How can a binder hold a surface that mixes exposed backbone, small hydrophobic patches and charges of both signs? Each polar group it buries gives up water and needs a new partner, while each hydrophobic side chain must fit the space available. The target here is a 2Fe-2S ferredoxin-type domain-containing protein from Pseudomonas sp. SSM44, and the binder is a nanobody. All structures are computed, and the effect of each substitution is inferred from prediction rather than measured.

Target: MANRSLQLTLNGNAAEPVDIPDDLLMIDYLHEYKNLTGSRLGCGQGICHACVVIVDNPDGTSEEVRTCITGAHYFAGKRVRTIEGHATRDDEGKVTQLNPIQQRFVDEFAFQCSYCAPGFVNAATVLVEKLQRQPVAKSQLEKVVEDSLGHHICRCTGYVRYFSATRNVLTELGLVREG

Starting nanobody: QVQLQESGGGLVAAGGSLRLSCAASGNTSGINPMGWYRQAPGKERELVASIYRDGSTSYADSVKGRFTISRDNAKNTVYLAMASLKPEDTAVYYCAALSLERYYGDGYYPELYSYWGQGTQVTVSS

Co-folded model of the target and the binder:
Amino acid sequence: MANRSLQLTLNGNAAEPVDIPDDLLMIDYLHEYKNLTGSRLGCGQGICHACVVIVDNPDGTSEEVRTCITGAHYFAGKRVRTIEGHATRDDEGKVTQLNPIQQRFVDEFAFQCSYCAPGFVNAATVLVEKLQRQPVAKSQLEKVVEDSLGHHICRCTGYVRYFSATRNVLTELGLVREG
Amino acid sequence: QVQLQESGGGLVAAGGSLRLSCAASGNTSGINPMGWYRQAPGKERELVASIYRDGSTSYADSVKGRFTISRDNAKNTVYLAMASLKPEDTAVYYCAALSLERYYGDGYYPELYSYWGQGTQVTVSS
């Protein structure tokens, strides 16, 4: 089985190049080579979206990509954000600042189901950053949140709490326009 | 780094008007939207109005028809025109900006920041 060198940017830092098998899945690369375990292997079939990461495109847009069905070499030369990159940490690894979406999810769930939360946080992050450039009309808010989060499956609480938290953060940040 | 400077608060009789101003300075290229929040004693801070660079606006239901948000893109300044003021509008008013910023050095990394002004007191007497 042939190995090829993989180079990409993870959470704003150039990842050290490594030789990995041609058929290695991205979820396994993150877990086994980079020790980034926040992306969760759920169904393994691309259905539950627990495994998604964010890919940042050169044009300033971003996309969710499901790592359980996508090879690691697809990400060569790309800029990838995982859940570990959304919070600022001190020298001891303690979180010192959450992004607004993480903070809202924490505030609305005193004890979260930790397995599905990273996928929902990443999906909501992509949505917030898109709407930061162009707001959603209030009449379309439910549809936009459903389209962004509706494929995500949470075994602990259902998506209703994540849906509500996302809608609330969009409203609080002023990203919902009249009309 | 973004700095927000508010002005225009004060004491006004019920039914009166005030105009708040907020000037943004520093690295303002990533800012969108800007807006006004308020916090009355013992209450949570709430969104009052926001405005995008393209002029799209949002208002809290409690202020629709009485408050108007506007912006001067050349000055990076946002205004809140408050009319028909009620005692319930008494609060500290904060200017806020949402910014999507990039790090330099080892590649760009988008990050979302909320910036806040120091606040200006608005008091509406009955």
């Amino acid at each position: 089985m042939a190995n090829r060198s993989l180079q990409l940017t993870l959470n704003g830092n150039a990842a050290e190049p490594v030789d990995i098998p041609d058929d290695l899945l991205m979820i396994d690369y993150l877990h086994e080579y980079k020790n980034l375990t926040g992306s969760r292997l759920g169904c393994g079939q691309g259905i539950c979206h627990a495994c998604v990461v964010i890919v940042d495109n050169p044009d300033g847009t971003s996309e969710e990509v499901r790592t359980c069905i996508t090879g690691a070499h697809y990400f060569a030369g790309k800029r990838v954000r995982t859940i570990e990159g959304h919070a600022t940490r001190d020298d001891e690894g303690k979180v010192t600042q959450l992004n607004p979406i993480q903070q809202r999810f924490v505030d609305e769930f005193a004890f979260q189901c930790s397995y599905c939360a990273p996928g929902f946080v990443n999906a909501a992050t992509v949505l917030v950053e898109k709407l930061q450039r162009q707001p959603v009309a209030k009449s379309q808010l439910e549809k936009v949140v459903e389209d962004s989060l509706g494929h995500h499956i949470c075994r602990c609480t259902g998506y209703v709490r994540y849906f509500s938290a996302t809608r609330n953060v969009l409203t609080e940040l002023g990203l919902v326009r009249e009309g | 780094q973004v700095q927000l400077q508010e002005s225009g608060g004060g004491l006004v009789a019920a039914g009166g008007s005030l105009r708040l101003s907020c000037a943004a300075s520093g690295n303002t290229s990533g800012i969108n939207p800007m807006g006004w929040y308020r916090q009355a004693p013992g209450k949570e801070r709430e969104l009052v109005a926001s405005i995008y660079r393209d002029g799209s606006t949002s208002y809290a239901d409690s202020v629709k028809g009485r408050f108007t948000i506007s912006r001067d893109n050349a000055k990076n300044t946002v205004y809140l025109a408050m009319a028909s003021l009620k005692p319930e509008d008494t609060a500290v008013y904060y200017c806020a900006a949402l910014s999507l910023e990039r790090y330099y050095g080892d590649g760009y990394y988008p990050e979302l920041y909320s910036y806040w002004g120091q606040g200006t007191q608005v008091t509406v007497s009955s």

Numbering is sequential along each chain, with no antibody scheme. Substitutions are always in the binder, and each variant is compared with the working design, the best so far.

What is the net effect of S58G/E101R? In CDR2, S58 hydrogen-bonds to the backbone of target V176; in CDR3, E101 has no steady partner. The prediction is a net gain in binding, and this becomes the working design. G58 only grazes target V176 to E178 and R101 has no steady partner either, but binder L47, Y59 and L112 gain contacts with target G174, E178 and V128, respectively. Removing the serine side chain may let the surfaces settle together, though neither substitution is isolated.

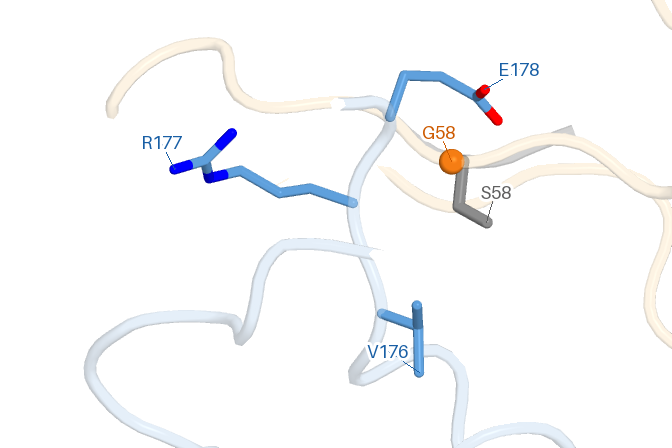
S58G beside target V176, R177 and E178, with the old side chain gray, the new orange and target residues blue. Throughout, dashed lines are the polar contacts of just the one model drawn; some don't hold up in repeat predictions, and the text doesn't count them.

Does Y52R/L98W/L100H affect binding? Y52 in CDR2 hydrogen-bonds to the backbone of target L131 and rests against Q134, P135 and L175; in CDR3, L98 and L100 touch target Q132 and E129. It seems to: predicted binding weakens sharply. No reliable complex emerges, perhaps because charge and bulk disrupt close-fitting contacts.

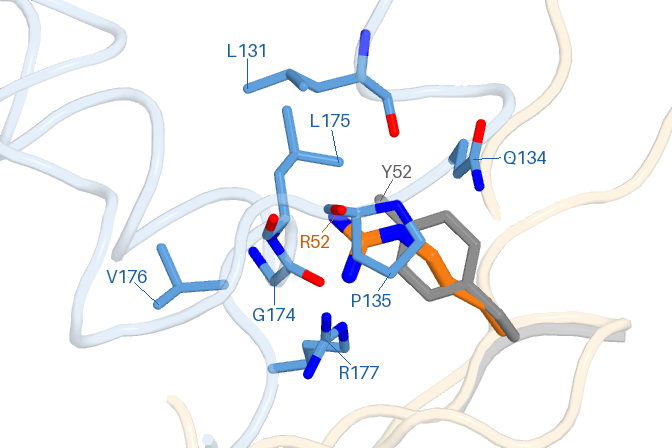
Y52R, laid onto the earlier pose, near target L131, P135 and L175.

Does Y52V/G58L/Y103N favour or disfavour binding? Y52 covers target P135 and L175, G58 skims target V176 to E178, and Y103 in CDR3 has no lasting contact. It strongly disfavours binding in the prediction. The placement becomes uncertain; valine may lack the ring's reach, and leucine may crowd the target chain.

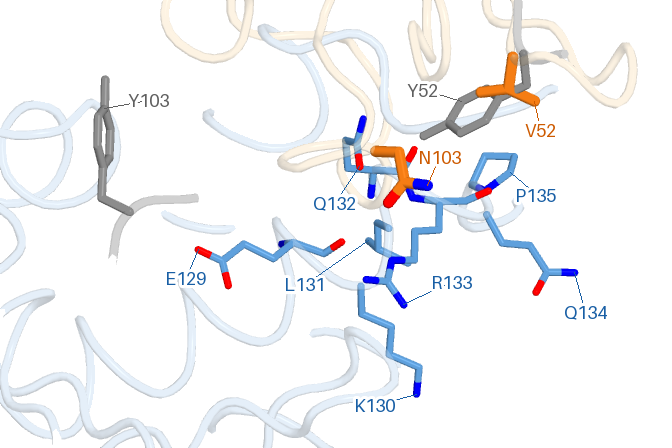
Y52V and Y103N, laid onto the earlier pose, with target E129 to P135.

How does T57K/L98N/R102F change binding? T57 pairs backbone to backbone with target E178, L98 touches target Q132, and R102 hydrogen-bonds to the backbone of target G60 while near the positive R133. It erodes predicted binding severely. With no dependable structure the cause is open, though asparagine at 98 gives up hydrophobic surface.

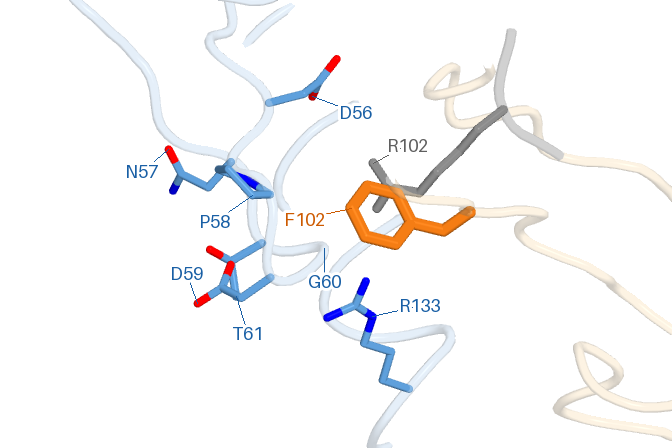
R102F, laid onto the earlier pose, near target D56 to T61 and R133.

Might Y109N/E111T/Y113R be expected to bind more poorly? Of these CDR3 residues, only Y109 has a steady contact, with target G12. No; it should bind better, and it becomes the working design. N109 has no firm partner, while T111 and R113 brush the region around target T88. Binder Y52 gains contact with target Q132, but several contacts disappear, including the backbone bond from binder T57. These changes do not readily explain the gain.

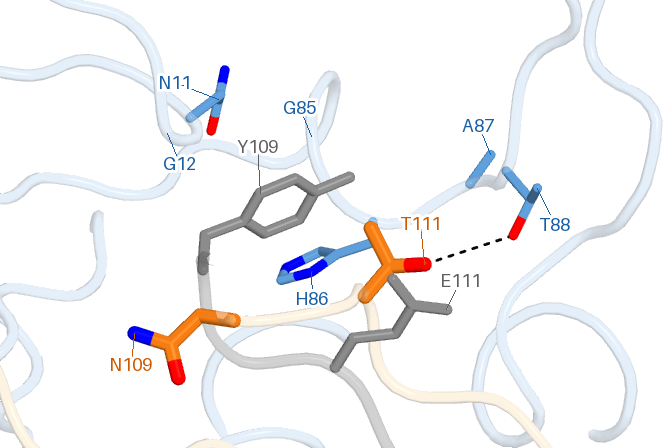
Y109N and E111T near target N11, G12 and G85 to T88.

What net change follows from S50Q/S114Y? S50 in CDR2 sits against target G174 and hydrogen-bonds to its backbone; S114 in CDR3 lightly touches target Q97, P100 and L173. A large net loss in binding is predicted. The complex cannot be placed reliably, and either larger side chain might hold the surfaces apart.

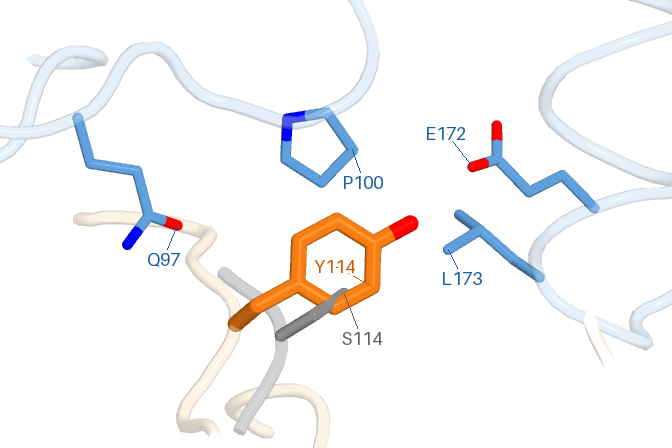
S114Y near target Q97, P100, E172 and L173.

Does Y52F/T57V/R113K alter binding? Y52 bonds to the backbone of target L131 and lies against Q132, P135 and L175; T57 and R113 make only glancing contacts. It doesn't appear to: predicted binding is about the same, and the working design stays. F52 loses the hydrogen bond but keeps the ring contacts, V57 pairs with the backbone of target E178, and K113 grazes target P100. The ring probably matters more than its hydroxyl, although gains elsewhere could mask a cost.

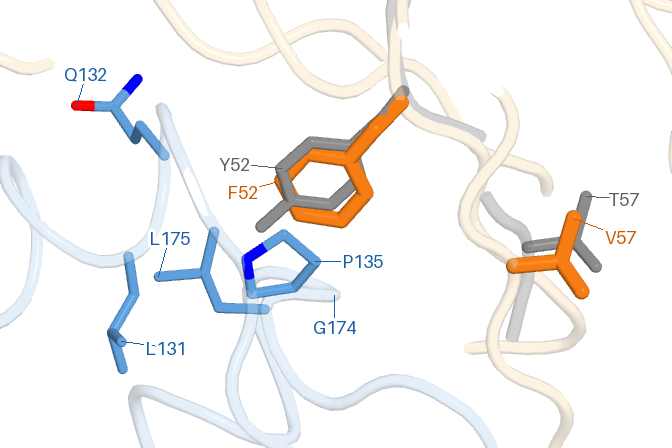
Y52F and T57V with target L131, Q132, P135, G174 and L175.

Is binding favoured or disfavoured by P33F/S50G/S99P? P33 in CDR1 rests on target L175, S50 bonds to target G174, and the backbone of S99 bonds to target Q132. Predicted binding is heavily disfavoured. No trustworthy arrangement results. Glycine lacks the hydroxyl, proline lacks a backbone NH and phenylalanine needs more room, so any could contribute.

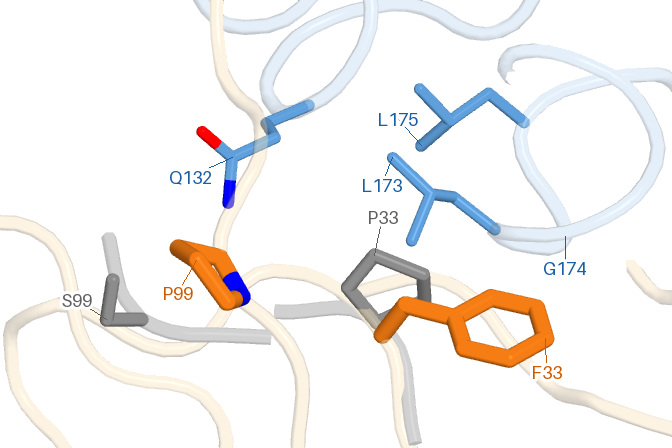
P33F and S99P, laid onto the earlier pose, near target Q132 and L173 to L175.

What does P33E/Y52F/L98Y do to binding? P33 and Y52 share target L175, while L98 lies against target Q132 and L173. It greatly erodes predicted binding. The binder's position is unresolved. Since Y52F was tolerated earlier, suspicion falls on a charge beside leucine at 33 or a bulky ring at 98.

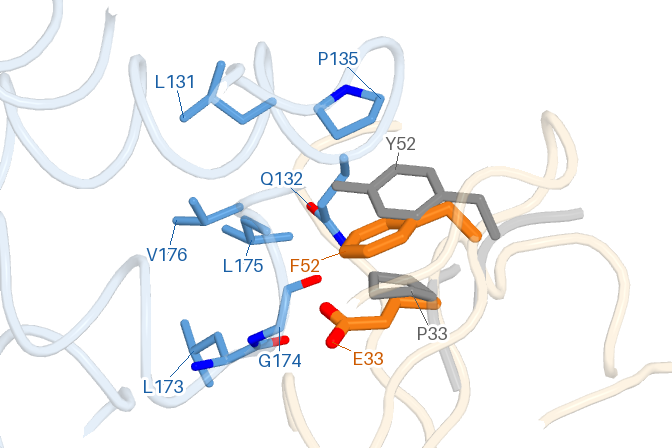
Y52F and P33E, laid onto the earlier pose, near target L131, P135 and L175.

Might N32S/Y103F bind less well? N32 in CDR1 hydrogen-bonds to target Q132 through both backbone and side chain; Y103 has no steady partner. Yes, much poorer binding is expected. S32 keeps only the backbone bond, while F103 meets target N57, G60 and R79. Serine may be too short to replace asparagine, though the ring's new placement could also be costly.

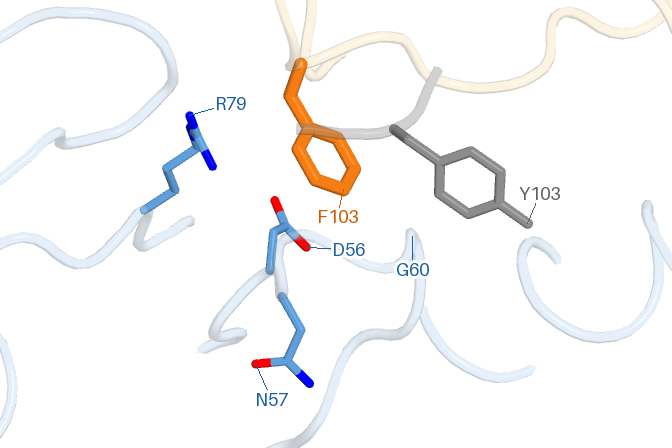
Y103F near target D56, N57, G60 and R79, with the old binder laid onto the new pose.

On balance, what is the effect of Y59A/L98F/L112F? Y59 grazes target E178, L98 touches target Q132 and L173, and L112 covers target P100 and V128. The prediction is a net loss in binding. F98 loses target Q132, and F112 trades target V128 for L173. New bonds from A59 to target E178 and from binder D61 to target K138 do not compensate. Flat rings may fit this patch less well than branched leucines.

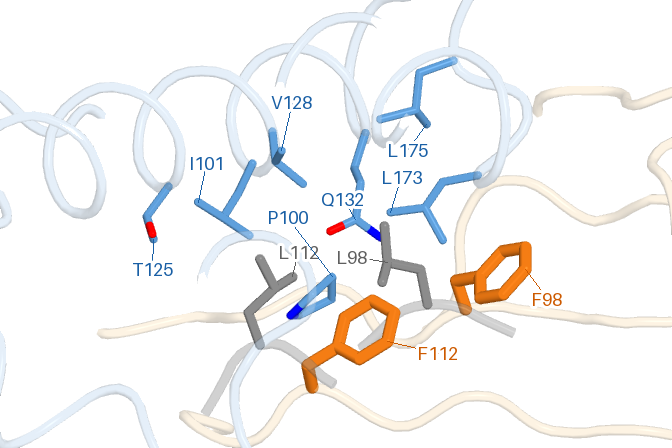
L112F and L98F among target P100, V128, Q132, L173 and L175.

Does T111Q/L112Y make a difference? T111 brushes target G85, H86 and T88, and L112 sits on target P100 and V128. It seems to: predicted binding weakens greatly. Q111 finds no steady partner, while Y112 keeps both contacts and adds target E129. The contacts do not explain so large a loss, although a ring at 112 again accompanies a decline.

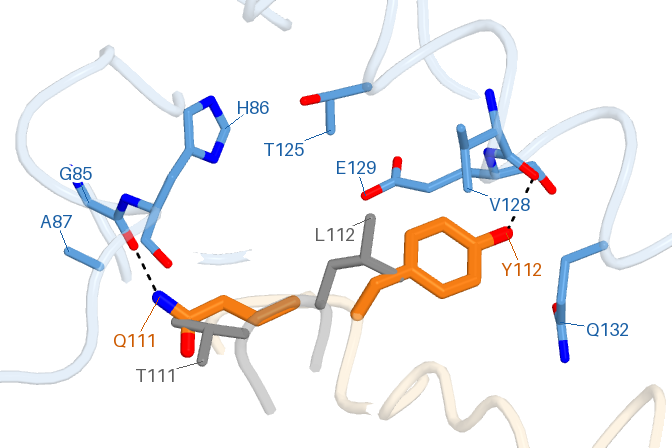
L112Y and T111Q near target G85, H86, V128 and E129.

Does N32S/Y59R/L98F help or hinder binding? N32 and L98 both engage target Q132, and Y59 skims target E178. It strongly hinders predicted binding. No convincing complex forms. N32S and L98F each appeared in a weaker variant, and together they may loosen the hold on target Q132.

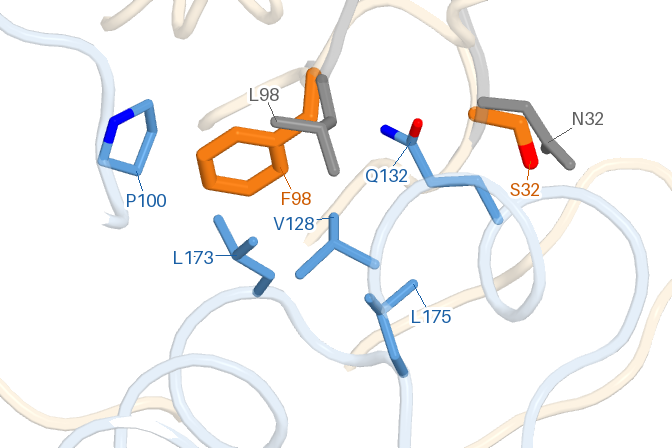
L98F and N32S near target Q132, L173 and L175.

How does binding respond to S50R/G58R/R101K? S50 bonds to target G174, and G58 skims target V176. In the working design, R101 now forms salt bridges with target D56 and E129 and a hydrogen bond with S62, despite the nearby positive R81. Predicted binding erodes sharply. The model finds no secure placement; arginines at 50 and 58 may be too large for their spaces.

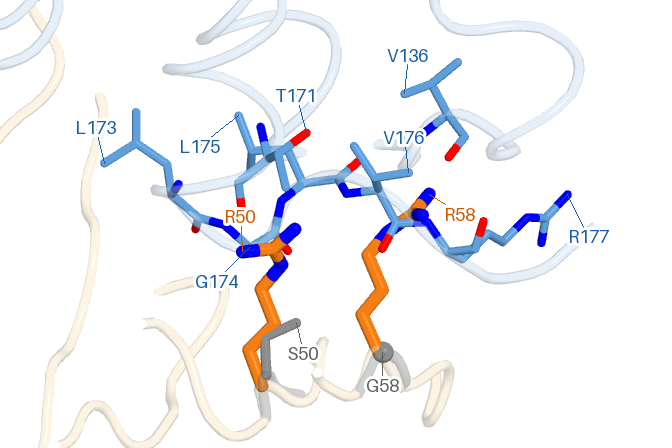
S50R and G58R, laid onto the earlier pose, near target L173 to R177.

Might R101Y/Y104G be expected to bind more weakly? R101 links target D56 and E129, while Y104 in CDR3 lies against target P58 and R79. Yes, poorer binding is expected. Y101 has no steady partner and G104 only grazes target G12. A new salt bridge from binder D106 to target R79 apparently cannot replace the lost charge pairs and ring contacts.

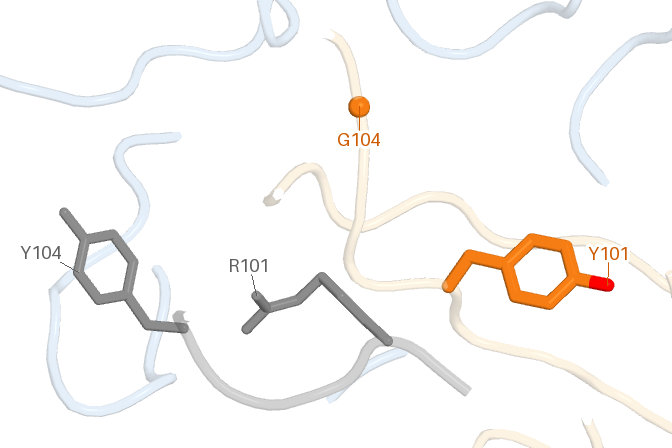
R101Y and Y104G, with the old binder laid onto the new pose and no target residue close enough to draw.

What is the net result of Y104G/R113Y/S114M? Y104 covers target P58 and R79, while R113 and S114 brush target Q97 and P100. A net loss in binding is predicted. G104 gives up the ring's contacts, Y113 remains peripheral, and M114 meets target L173. CDR2 gains backbone bonds to target E178, yet the variant still falls behind, making Y104G, shared with the previous variant, a plausible cause.

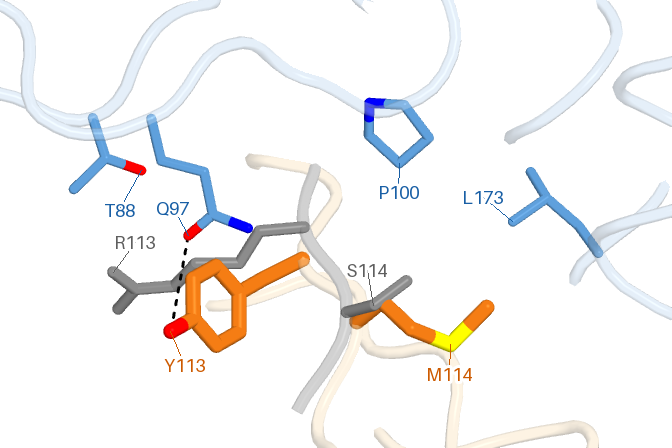
R113Y and S114M near target T88, Q97, P100 and L173.

Does P33Y/S50L affect binding? P33 and S50 meet the adjacent target residues L175 and G174. It seems to: predicted binding weakens drastically. No reliable structure is obtained. Both replacements add bulk against the same short stretch, and leucine cannot supply the serine's hydrogen bond.

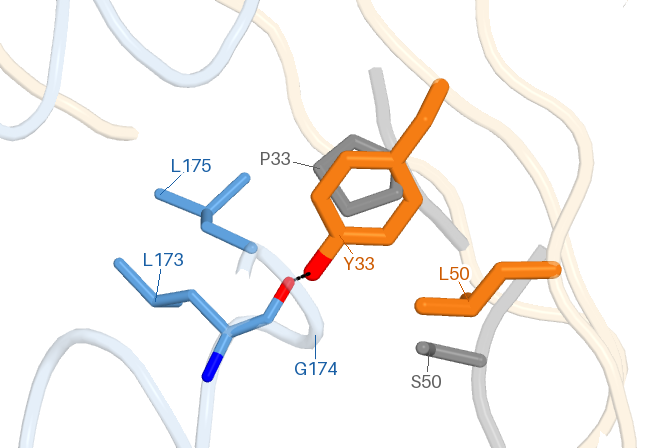
P33Y and S50L, laid onto the earlier pose, beside target L173, G174 and L175.

The best design overall carries S58G/E101R/Y109N/E111T/Y113R. It is predicted to bind far better than the starting nanobody, with moderate confidence in the modelled interface.

Final nanobody: QVQLQESGGGLVAAGGSLRLSCAASGNTSGINPMGWYRQAPGKERELVASIYRDGSTGYADSVKGRFTISRDNAKNTVYLAMASLKPEDTAVYYCAALSLRRYYGDGYNPTLRSYWGQGTQVTVSS

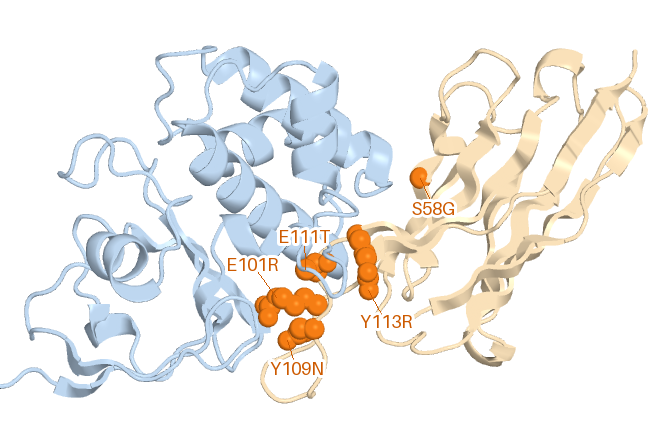
The final complex, with the target pale blue, the binder pale orange and side chains that differ from the start as orange spheres.

What, then, does this target want? Because substitutions came in groups, the preferences at single positions are inferences. Along target E172 to E178, the predictions favour a close fit: compact P33 against L175, the small hydroxyl of S50 at G174, and little bulk at binder position 58. The binder's framework adds a hydrogen bond from Y37 to the backbone of target E172 and a salt bridge from K64 to target E178. Around target Q132, they favour hydrogen bonds from N32 and S99, leucines at 98 and 100, and tyrosine or phenylalanine at 52, reaching target P135 and L175.

Elsewhere in CDR3, the predictions favour L112 on target P100 and V128, R101 between the target's acidic D56 and E129, and the Y104 ring against target P58 and R79. They argue against bulk at binder positions 33, 50 and 58, rings at 98 and 112, and removing the ring at 52 or 104 or the hydroxyl at 50. Extra contacts alone are a poor guide, since several variants gain them while losing predicted binding.